# Dressing a Helical Face: A Minibinder against a Nocardia Recombinase Domain

The target was a resolvase/invertase-type recombinase catalytic domain-containing protein from Nocardia, and the sequence used may be a single domain of it. Enzymes of this family cut and rejoin DNA. The binder was a helical minibinder of 67 residues.

Target sequence: MTTFTPVLSASAPYPRAADPIPCAAEHPLPPDALVGRGPQAVVVGLIRPDLHSCRTQAIASAITPAEDHAIRTTAARHRWRVADIAHFPPEGDDTTTDPVDYLLHRVRKWRADAVMVPARTYLTDRWGRDCLEIVRTVCAVVTLSPTRLWPRTAEGAPLSAGAVL

Starting binder sequence: SQEERENREAVEEMLELLERRLERIAGMGPEEAADNRQMLLDYIEFFLKDHPSEAVRAVYAEIRAAQ

The two are predicted to dock like this:
């Protein structure tokens, strides 16, 4: 009896990087580029006041609300719901030491379909590592500078990357 | 007054930030440069709410013309 027993260890699709998609005002997204669990995609923003600690208070006080506004304006253009815009480090919580872990807890809390950050460098962990691809295993990422949608890798991975299947 | 001195100091620092950012933008491709210029326009708009300045408004107009 020769049975064709498939190798079942490769039955699940594996995440794979997809090219970022421009999403500035002059580049409307395809309708299915960010599909939410509900009728509207849910996004969480991350702002990093700690990245501006070398600036004066006057400059830092302009940057934070400008970034909040830019996130909200971009989300509104795409009809995404902003569930929260997180500020790292959080006030009154001295146990949180990593901005990417902080962000991922909030993504899970809100069941976010995407995170929104002013720039890719906002997804740098406490050791200086670029965590964009780590975050993309959980949800999509939207940057503002440049204005791009980075799809979630689990949904975009072609099966032809097959060695991991 | 102290408010006028603080405003002049804030304006000087903002102008220095804008100069450094525009130097970096000059090395970018056109699409990334436009996105970065938009962020600077937003920074200036929020800055001017608390720190009025003709010099900063002039830089705003320059950046806007480059868009």
């Amino acid at each position: 009896m020769t049975t064709f027993t498939p190798v079942l260890s490769a039955s699940a699709p594996y995440p794979r990087a997809a090219d970022p998609i421009p999403c500035a005002a002059e580049h409307p997204l395809p309708p299915d580029a960010l599909v939410g669990r509900g009728p509207q995609a849910v996004v969480v923003g991350l702002i990093r006041p700690d990245l501006h600690s070398c600036r004066t208070q006057a400059i830092a006080s302009a940057i934070t609300p400008a970034e909040d506004h830019a996130i909200r304006t971009t989300a509104a253009r795409h009809r995404w719901r902003v569930a929260d815009i997180a500020h790292f480090p959080p006030e009154g919580d001295d146990t949180t030491t990593d901005p990417v872990d902080y962000l991922l807890h909030r993504v899970r809390k809100w069941r976010a379909d995407a995170v929104m950050v002013p720039a890719r460098t906002y997804l740098t962990d406490r050791w200086g590592r670029d965590c964009l691809e780590i975050v993309r295993t959980v949800c999509a990422v939207v940057t503002l500078s440049p204005t791009r949608l980075w799809p979630r890798t689990a949904e975009g991975a072609p099966l032809s990357a097959g060695a991991v299947l | 007054s102290q408010e006028e001195r603080e405003n002049r100091e804030a304006v000087e620092e903002m102008l220095e930030l804008l100069e450094r950012r525009l130097e970096r933008i000059a090395g970018m491709g056109p699409e990334e440069a436009a996105d970065n210029r938009q962020m600077l326009l937003d920074y200036i708009e929020f800055f001017l709410k608390d720190h009025p300045s003709e010099a900063v408004r002039a830089v705003y107009a320059e950046i806007r013309a480059a868009q």

The structures and the effects described here were all computed from modelled interfaces; none was measured at the bench.

In the starting model, two binder helices lay against one helix of the target, the stretch running from A58 to T73, and against the loops beside it. Binder helix 2 supplied most of the contact. Its F46 rested on A62, P65, A66 and H69 of the target, F47 on I59 and A62, and M39 on A70 and L144. Y43 sat over I63 and A66 and hydrogen-bonded to E67. At one edge, D35 hydrogen-bonded to T147, while E31 and D35 formed salt bridges with R148. Binder helix 1 ran along the other side, where E13 hydrogen-bonded to T56, M14 touched I59, and L17 lay on R55. The surface thus offered a nonpolar strip bordered by polar and charged residues.

## 1. E13F with Y43F

This variant combined the substitutions E13F and Y43F. Its predicted binding affinity declined greatly, and the starting design remained the best design so far.

E13 had hydrogen-bonded to the target's T56 and packed against T56 and I59. Y43 had covered I63 and A66 and hydrogen-bonded to E67. With both replaced by phenylalanine, the model gave no trustworthy placement for either new side chain, so their contacts cannot be described. Phenylalanine cannot hydrogen-bond through its side chain, and the loss of polar partners for T56 and E67 probably contributed. The pair does not show which substitution mattered more.

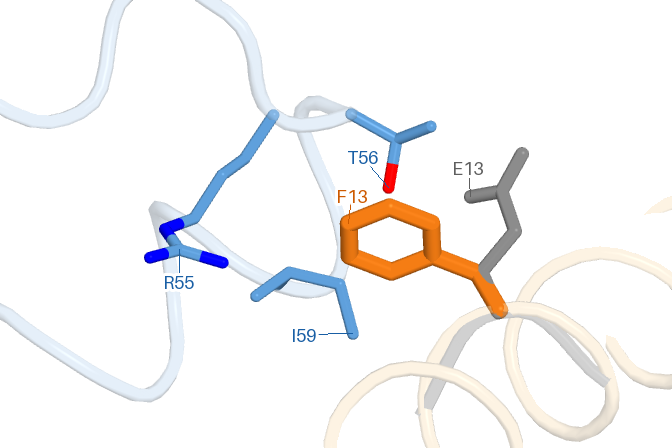
Close-up of E13F laid onto the earlier design's pose, with the old side chain in gray, the new one in orange and target residues R55, T56 and I59 in blue. These views use one predicted model apiece and draw its polar contacts as dashes; the text counts only contacts that most of the models share.

## 2. L17Y with Y43I

Here L17Y was paired with Y43I. With both applied to the binder, binding was predicted to go up, by a plain margin, and both substitutions were carried forward in the new best design so far.

On helix 1, L17 had lain against the target's R55; Y17 reached I63 instead. On helix 2, Y43 gave up its hydrogen bond to E67, but I43 kept I63 and A66 and added A62. Nearby, M39 gained contact with A66 and E67 while losing L144. A compact, nonpolar isoleucine suits the nonpolar patch formed by A62, I63 and A66, which may be part of the reason. The gain still belongs to the pair, since neither substitution was tested alone.

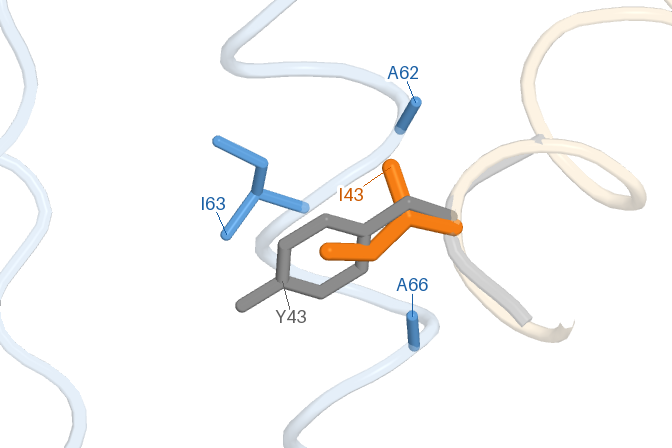
Close-up of Y43I, with the old binder laid onto the new pose and target residues A62, I63 and A66 drawn.

## 3. R64K

The substitution was R64K, on binder helix 3. Its effect on binding to the target was predicted to be nil, or too small to tell, and R64 was kept.

R64 had no steady contact with the target, and neither did K64. The substitution also preserved the positive charge. A like-for-like change away from the interface would be expected to matter little.

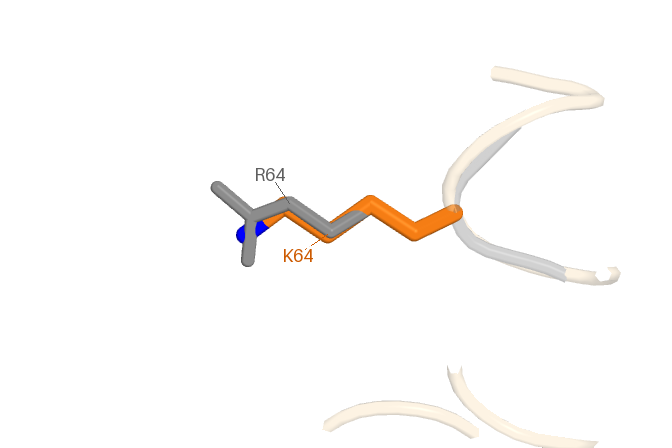
Close-up of R64K, with the old binder laid onto the new pose and no target residue close enough to be drawn.

## 4. R37N

R37N replaced a charged side chain on helix 2 with a shorter, neutral one. One would expect this variant, compared with the best design so far, to bind the target about as tightly; R37 was kept.

Although helix 2 carried much of the interface, R37 made no steady contact with the target, and N37 made none either. Here even the loss of a full charge had no clear predicted effect, probably because the side chain was not engaged with the target.

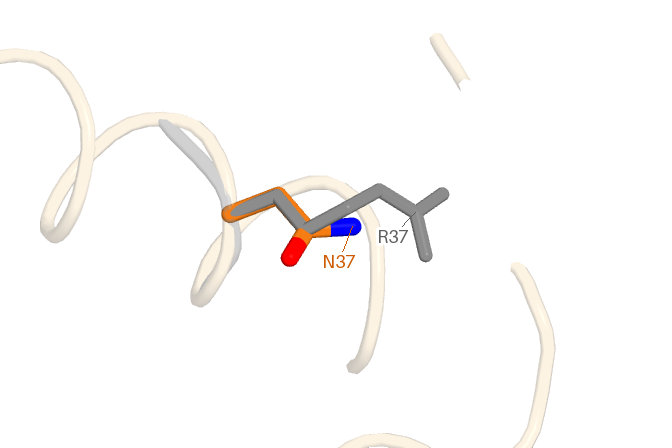
Close-up of R37N, with the old binder laid onto the new pose and no target residue close enough to be drawn.

## 5. D35E with Q67E

This variant joined D35E, on helix 2, to Q67E, at the end of the chain. Its predicted binding was worse than that of the best design so far, so neither substitution was kept.

D35 had packed against S145 and P146 of the target and hydrogen-bonded to T147, both to its side chain and to its backbone. E35 kept the hydrogen bonds but lost the packing. Residue 67 had no steady contact before or after. E13 also lost its packing on C54 and T56, and M39 its contact with A70. Glutamate carries the same charge as aspartate on a longer side chain, and that extra length may have fitted this loop less well. With two substitutions made together, the assignment remains tentative.

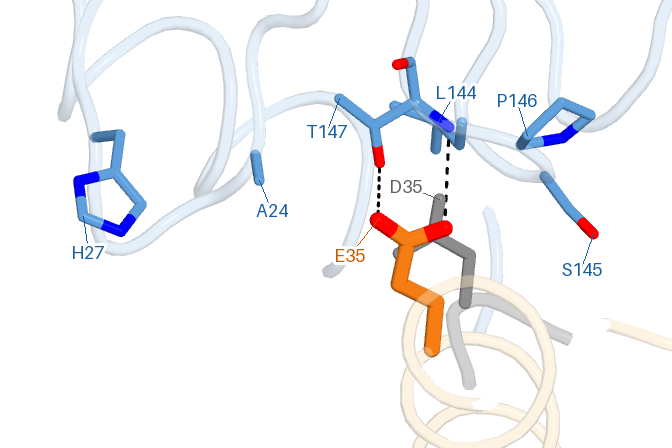
Close-up of D35E, with target residues A24, H27, L144, S145, P146 and T147 drawn.

## 6. E32V with M39I

Both substitutions, E32V and M39I, fell on helix 2. For this variant, the predicted affinity dropped by a large margin, and E32 and M39 were retained.

The two positions behaved differently in the model. V32 still packed against the target's P146, as E32 had. M39 had touched A66, E67 and A70, whereas I39 made no steady contact at all. The whole pose shifted, and D35 lost its hydrogen bond to the T147 side chain. Isoleucine is nonpolar like methionine but shorter in reach, which may explain the lost contacts at position 39. The contribution of E32V was not separated.

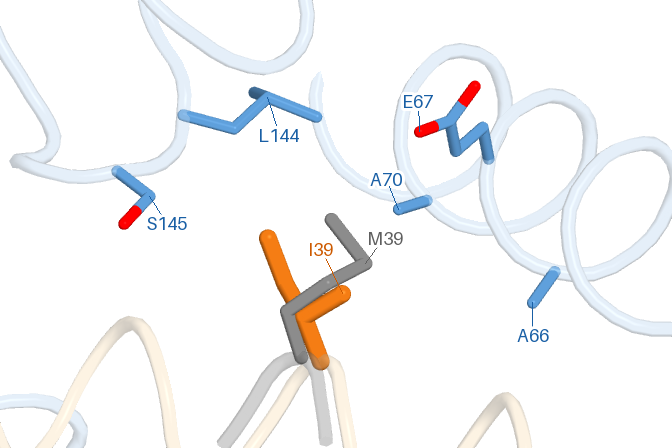
Close-up of M39I, with target residues A66, E67, A70, L144 and S145 drawn.

## 7. A10R with E13K

On helix 1, A10R was combined with E13K. With these two applied, binding was predicted to go down sharply, and the best design so far was unchanged.

A10 had only grazed T56 and A58. E13 was far more engaged, packing against C54, R55, T56 and I59 and hydrogen-bonding to the T56 side chain and to the backbone of R55 and T56. Neither R10 nor K13 could be placed with confidence. Together they put two positive charges on a part of the binder facing the target's own positive R55, so repulsion is a plausible cause. The variant cannot divide the loss between them.

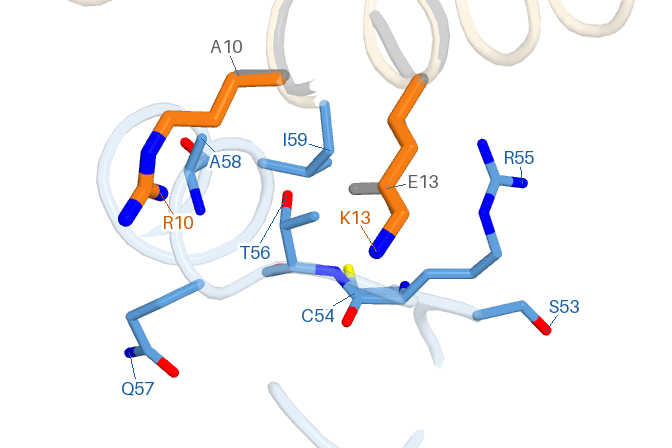
Close-up of E13K and A10R laid onto the earlier design's pose, with target residues S53, C54, R55, T56, Q57, A58 and I59 drawn.

## 8. I43F

I43F was made alone, replacing the isoleucine on helix 2. For this target the change was predicted to be strongly unfavorable, and I43 stayed.

I43 had packed on the target's A62, I63 and A66. F43 still met A62 and I63 and reached I59, but lost A66. The larger change lay elsewhere: the pose shifted, and E13 lost its hydrogen bonds to the backbone of R55 and T56. Phenylalanine is bulkier than isoleucine, and making room for it may have moved the binder. Because nothing else was altered, this variant isolates the preference for isoleucine over phenylalanine in this design.

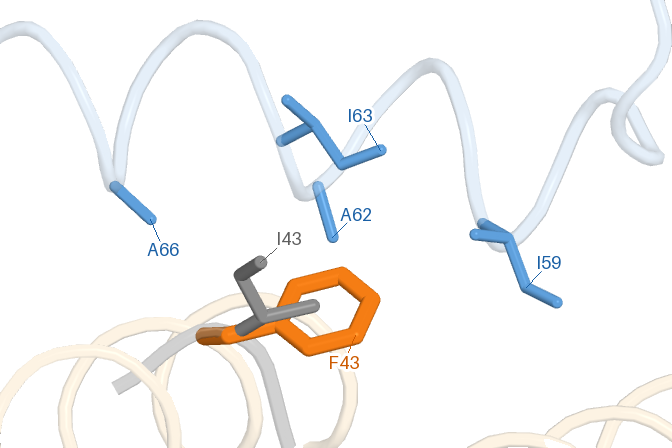
Close-up of I43F, with target residues I59, A62, I63 and A66 drawn.

## 9. E31N

E31N removed a negative charge near the start of helix 2. One would expect this variant to bind the target about as tightly as the best design so far, and E31 was kept.

E31 had no steady target contact in that design, and N31 only brushed H27. M39 lost its contact with A66, with no clear predicted cost. The position seems to lie at the margin of the interface, where a change of charge counts for little.

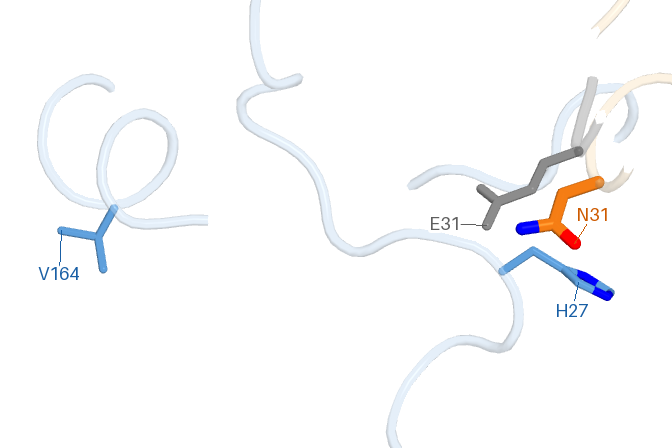
Close-up of E31N, with target residues H27 and V164 drawn.

## 10. D42Y

The single substitution D42Y put an aromatic residue on helix 2. Predicted binding was plainly better than that of the best design so far, and Y42 was carried forward in the new one.

D42 had made only a slight contact with the target's A66. Y42 packed against A66, H69 and A70, and Y17 regained contact with R55. There were costs as well: E13 lost its packing on C54 and its hydrogen bonds to the backbone of R55 and T56. A broad aromatic side chain can cover far more nonpolar surface than a small charged one, and this probably outweighed the losses. As the only substitution made, D42Y can take the credit for the predicted gain.

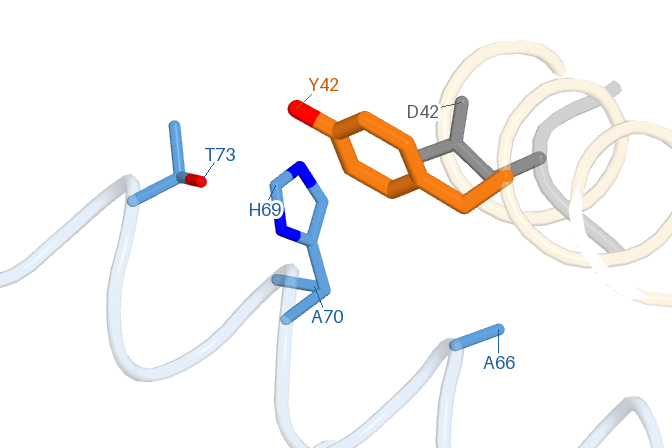
Close-up of D42Y, with target residues A66, H69, A70 and T73 drawn.

## 11. E13K with F46E

This variant placed a positive charge at position 13 and a negative one at position 46, through E13K and F46E. Its predicted affinity fell by a large margin, and E13 and F46 both remained.

E13 had hydrogen-bonded to T56 and packed on it. F46 had covered A62, P65, A66 and H69 of the target. Neither replacement had a confident position in the model. Glutamate is poorly suited to the largely nonpolar surface beneath F46, a likely contributor to the loss, although E13K was present too and its share is unknown.

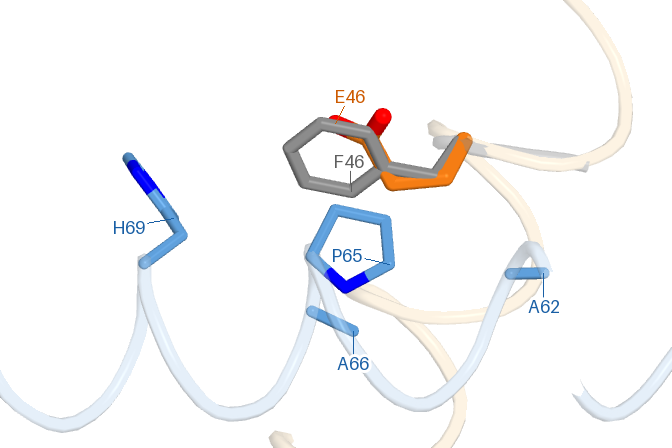
Close-up of F46E laid onto the earlier design's pose, with target residues A62, P65, A66 and H69 drawn.

## 12. E31T

E31T exchanged the same marginal glutamate for a small, neutral residue. With it applied, binding was predicted to stay essentially flat, and E31 was kept.

E31 had made a faint contact with the target's E26, and T31 made no steady contact. Since E26 is also negatively charged, that contact was unlikely to have been worth much. Like asparagine before it, threonine appeared to be tolerated here.

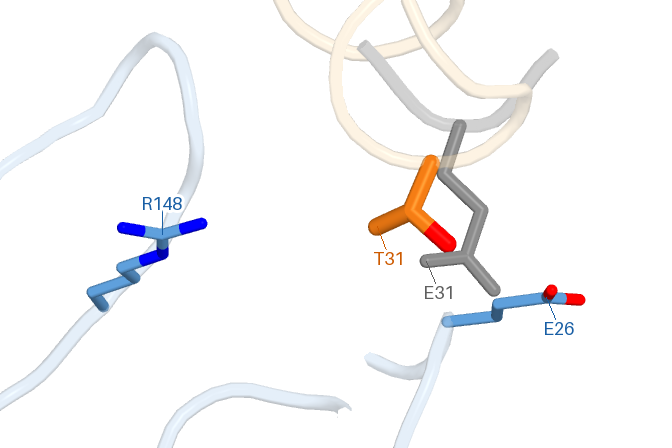
Close-up of E31T, with target residues E26 and R148 drawn.

## 13. A10Q with Y17M

Two helix 1 positions changed together, through A10Q and Y17M. Against this target, the pair was predicted to have no clear effect, and A10 and Y17 were kept.

A10 had lightly touched A58; Q10 packed on A58 and hydrogen-bonded to T56. Y17 had rested on R55 and I59, while M17 kept only R55. A new polar contact at one position may have offset the lost packing at the other, but the variant shows only their combined result.

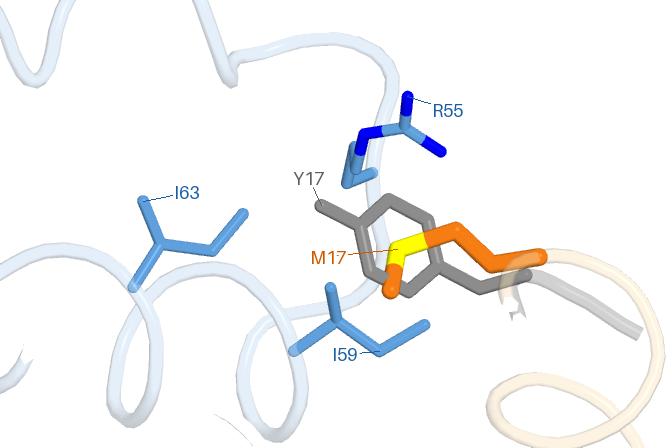
Close-up of Y17M, with target residues R55, I59 and I63 drawn.

## 14. E13D with Y42F

This variant shortened the acid on helix 1 with E13D and removed the tyrosine hydroxyl on helix 2 with Y42F. One would expect it to bind about as tightly as the best design so far, which was left unchanged.

D13 still packed on the target's T56 but lost the hydrogen bond that E13 had made to it. F42 preserved every contact of Y42, with A66, H69 and A70. This suggests that the aromatic ring, more than the hydroxyl, does the work at position 42, though opposing effects within the pair cannot be excluded.

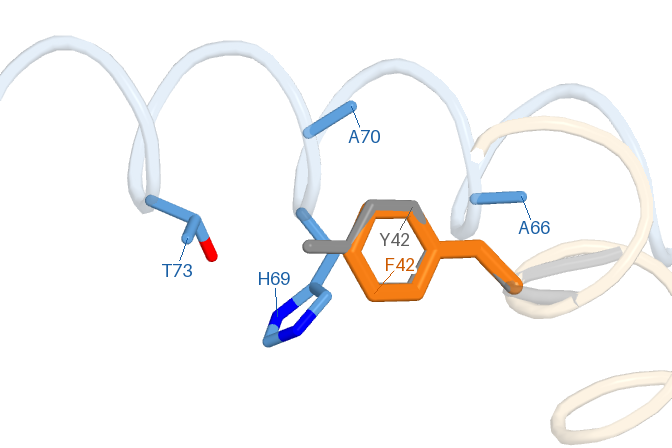
Close-up of Y42F, with target residues A66, H69, A70 and T73 drawn.

## 15. F46Y

F46Y added a hydroxyl to the aromatic residue on helix 2. Predicted binding was on par with that of the best design so far, and F46 was kept.

F46 had packed on A62, P65, A66 and H69, and Y46 packed on the same four target residues. The aromatic ring common to both side chains probably accounts for the similar result.

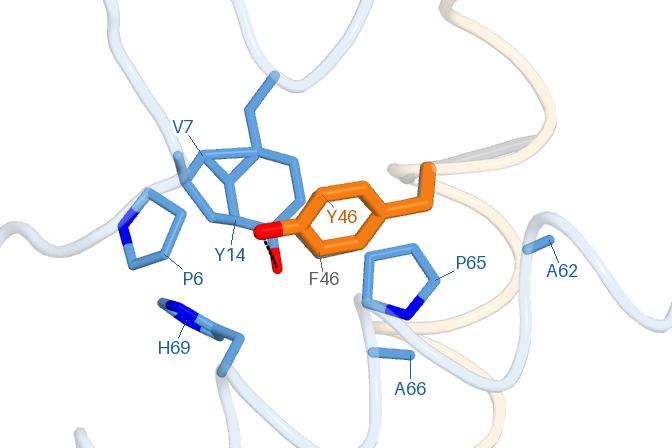
Close-up of F46Y, with the old binder laid onto the new pose and target residues P6, V7, Y14, A62, P65, A66 and H69 drawn.

## 16. N36T with F47K

The substitutions N36T and F47K were made together on helix 2. For this variant, the predicted affinity declined greatly, and neither was kept.

N36 had lightly touched S145, a contact that T36 lost. F47 had grazed A58 and A62, and K47 grazed both as well as I59. The listed contacts therefore do not account for so large a fall. The pose did shift, and a positive charge beside these nonpolar residues may have been poorly accommodated. The two substitutions were not separated.

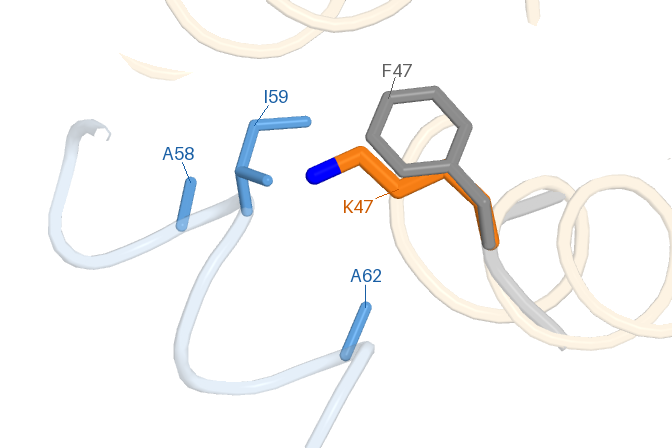
Close-up of F47K, with the old binder laid onto the new pose and target residues A58, I59 and A62 drawn.

## The final design

The overall best was the design carrying L17Y, Y43I and D42Y, predicted to bind far better than the starting design.

Final binder sequence: SQEERENREAVEEMLEYLERRLERIAGMGPEEAADNRQMLLYIIEFFLKDHPSEAVRAVYAEIRAAQ

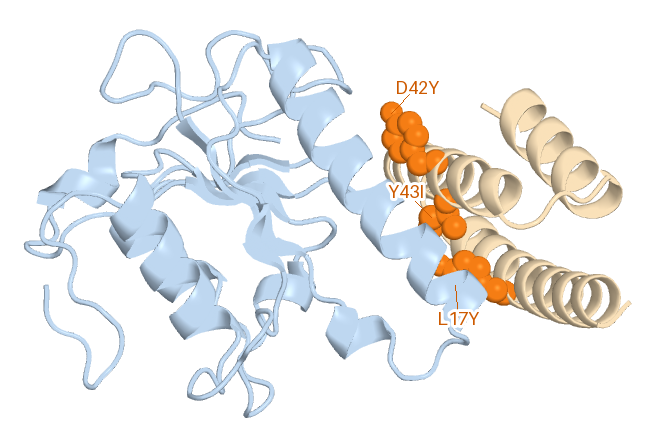
The whole final complex, with the target in pale blue, the binder in pale orange and the side chains that differ from the start as orange spheres.

## What this target wants from a binder

The predictions favor a helix that lays a nonpolar, partly aromatic face along the target's A62 to A70. Position 46 needs an aromatic side chain: phenylalanine and tyrosine fared alike, while glutamate appeared only in a much weaker pair. Position 42 also favors an aromatic ring over aspartate. Position 43 favors compact isoleucine over phenylalanine; its advantage over tyrosine is less certain, because that change came with L17Y.

Around this core, M39 and F47 are best kept. Isoleucine at 39 and lysine at 47 each belonged to a much weaker pair, so the evidence is suggestive only. Position 17 accepts tyrosine, and perhaps methionine, beside R55 and I59.

At the edges, polar chemistry matters. An acid at position 13 suits T56 and the nearby R55: aspartate was tolerated in a pair, whereas every variant with lysine or phenylalanine there was predicted to be far weaker, always with a second change present. Aspartate at 35 suits the loop at S145 to T147, with glutamate apparently less suitable. Positions 31, 37 and 64 tolerated the substitutions tried and offer some freedom.

The predictions advise against placing charge in the nonpolar strip, adding positive charge near R55, or forcing a bulkier ring into position 43.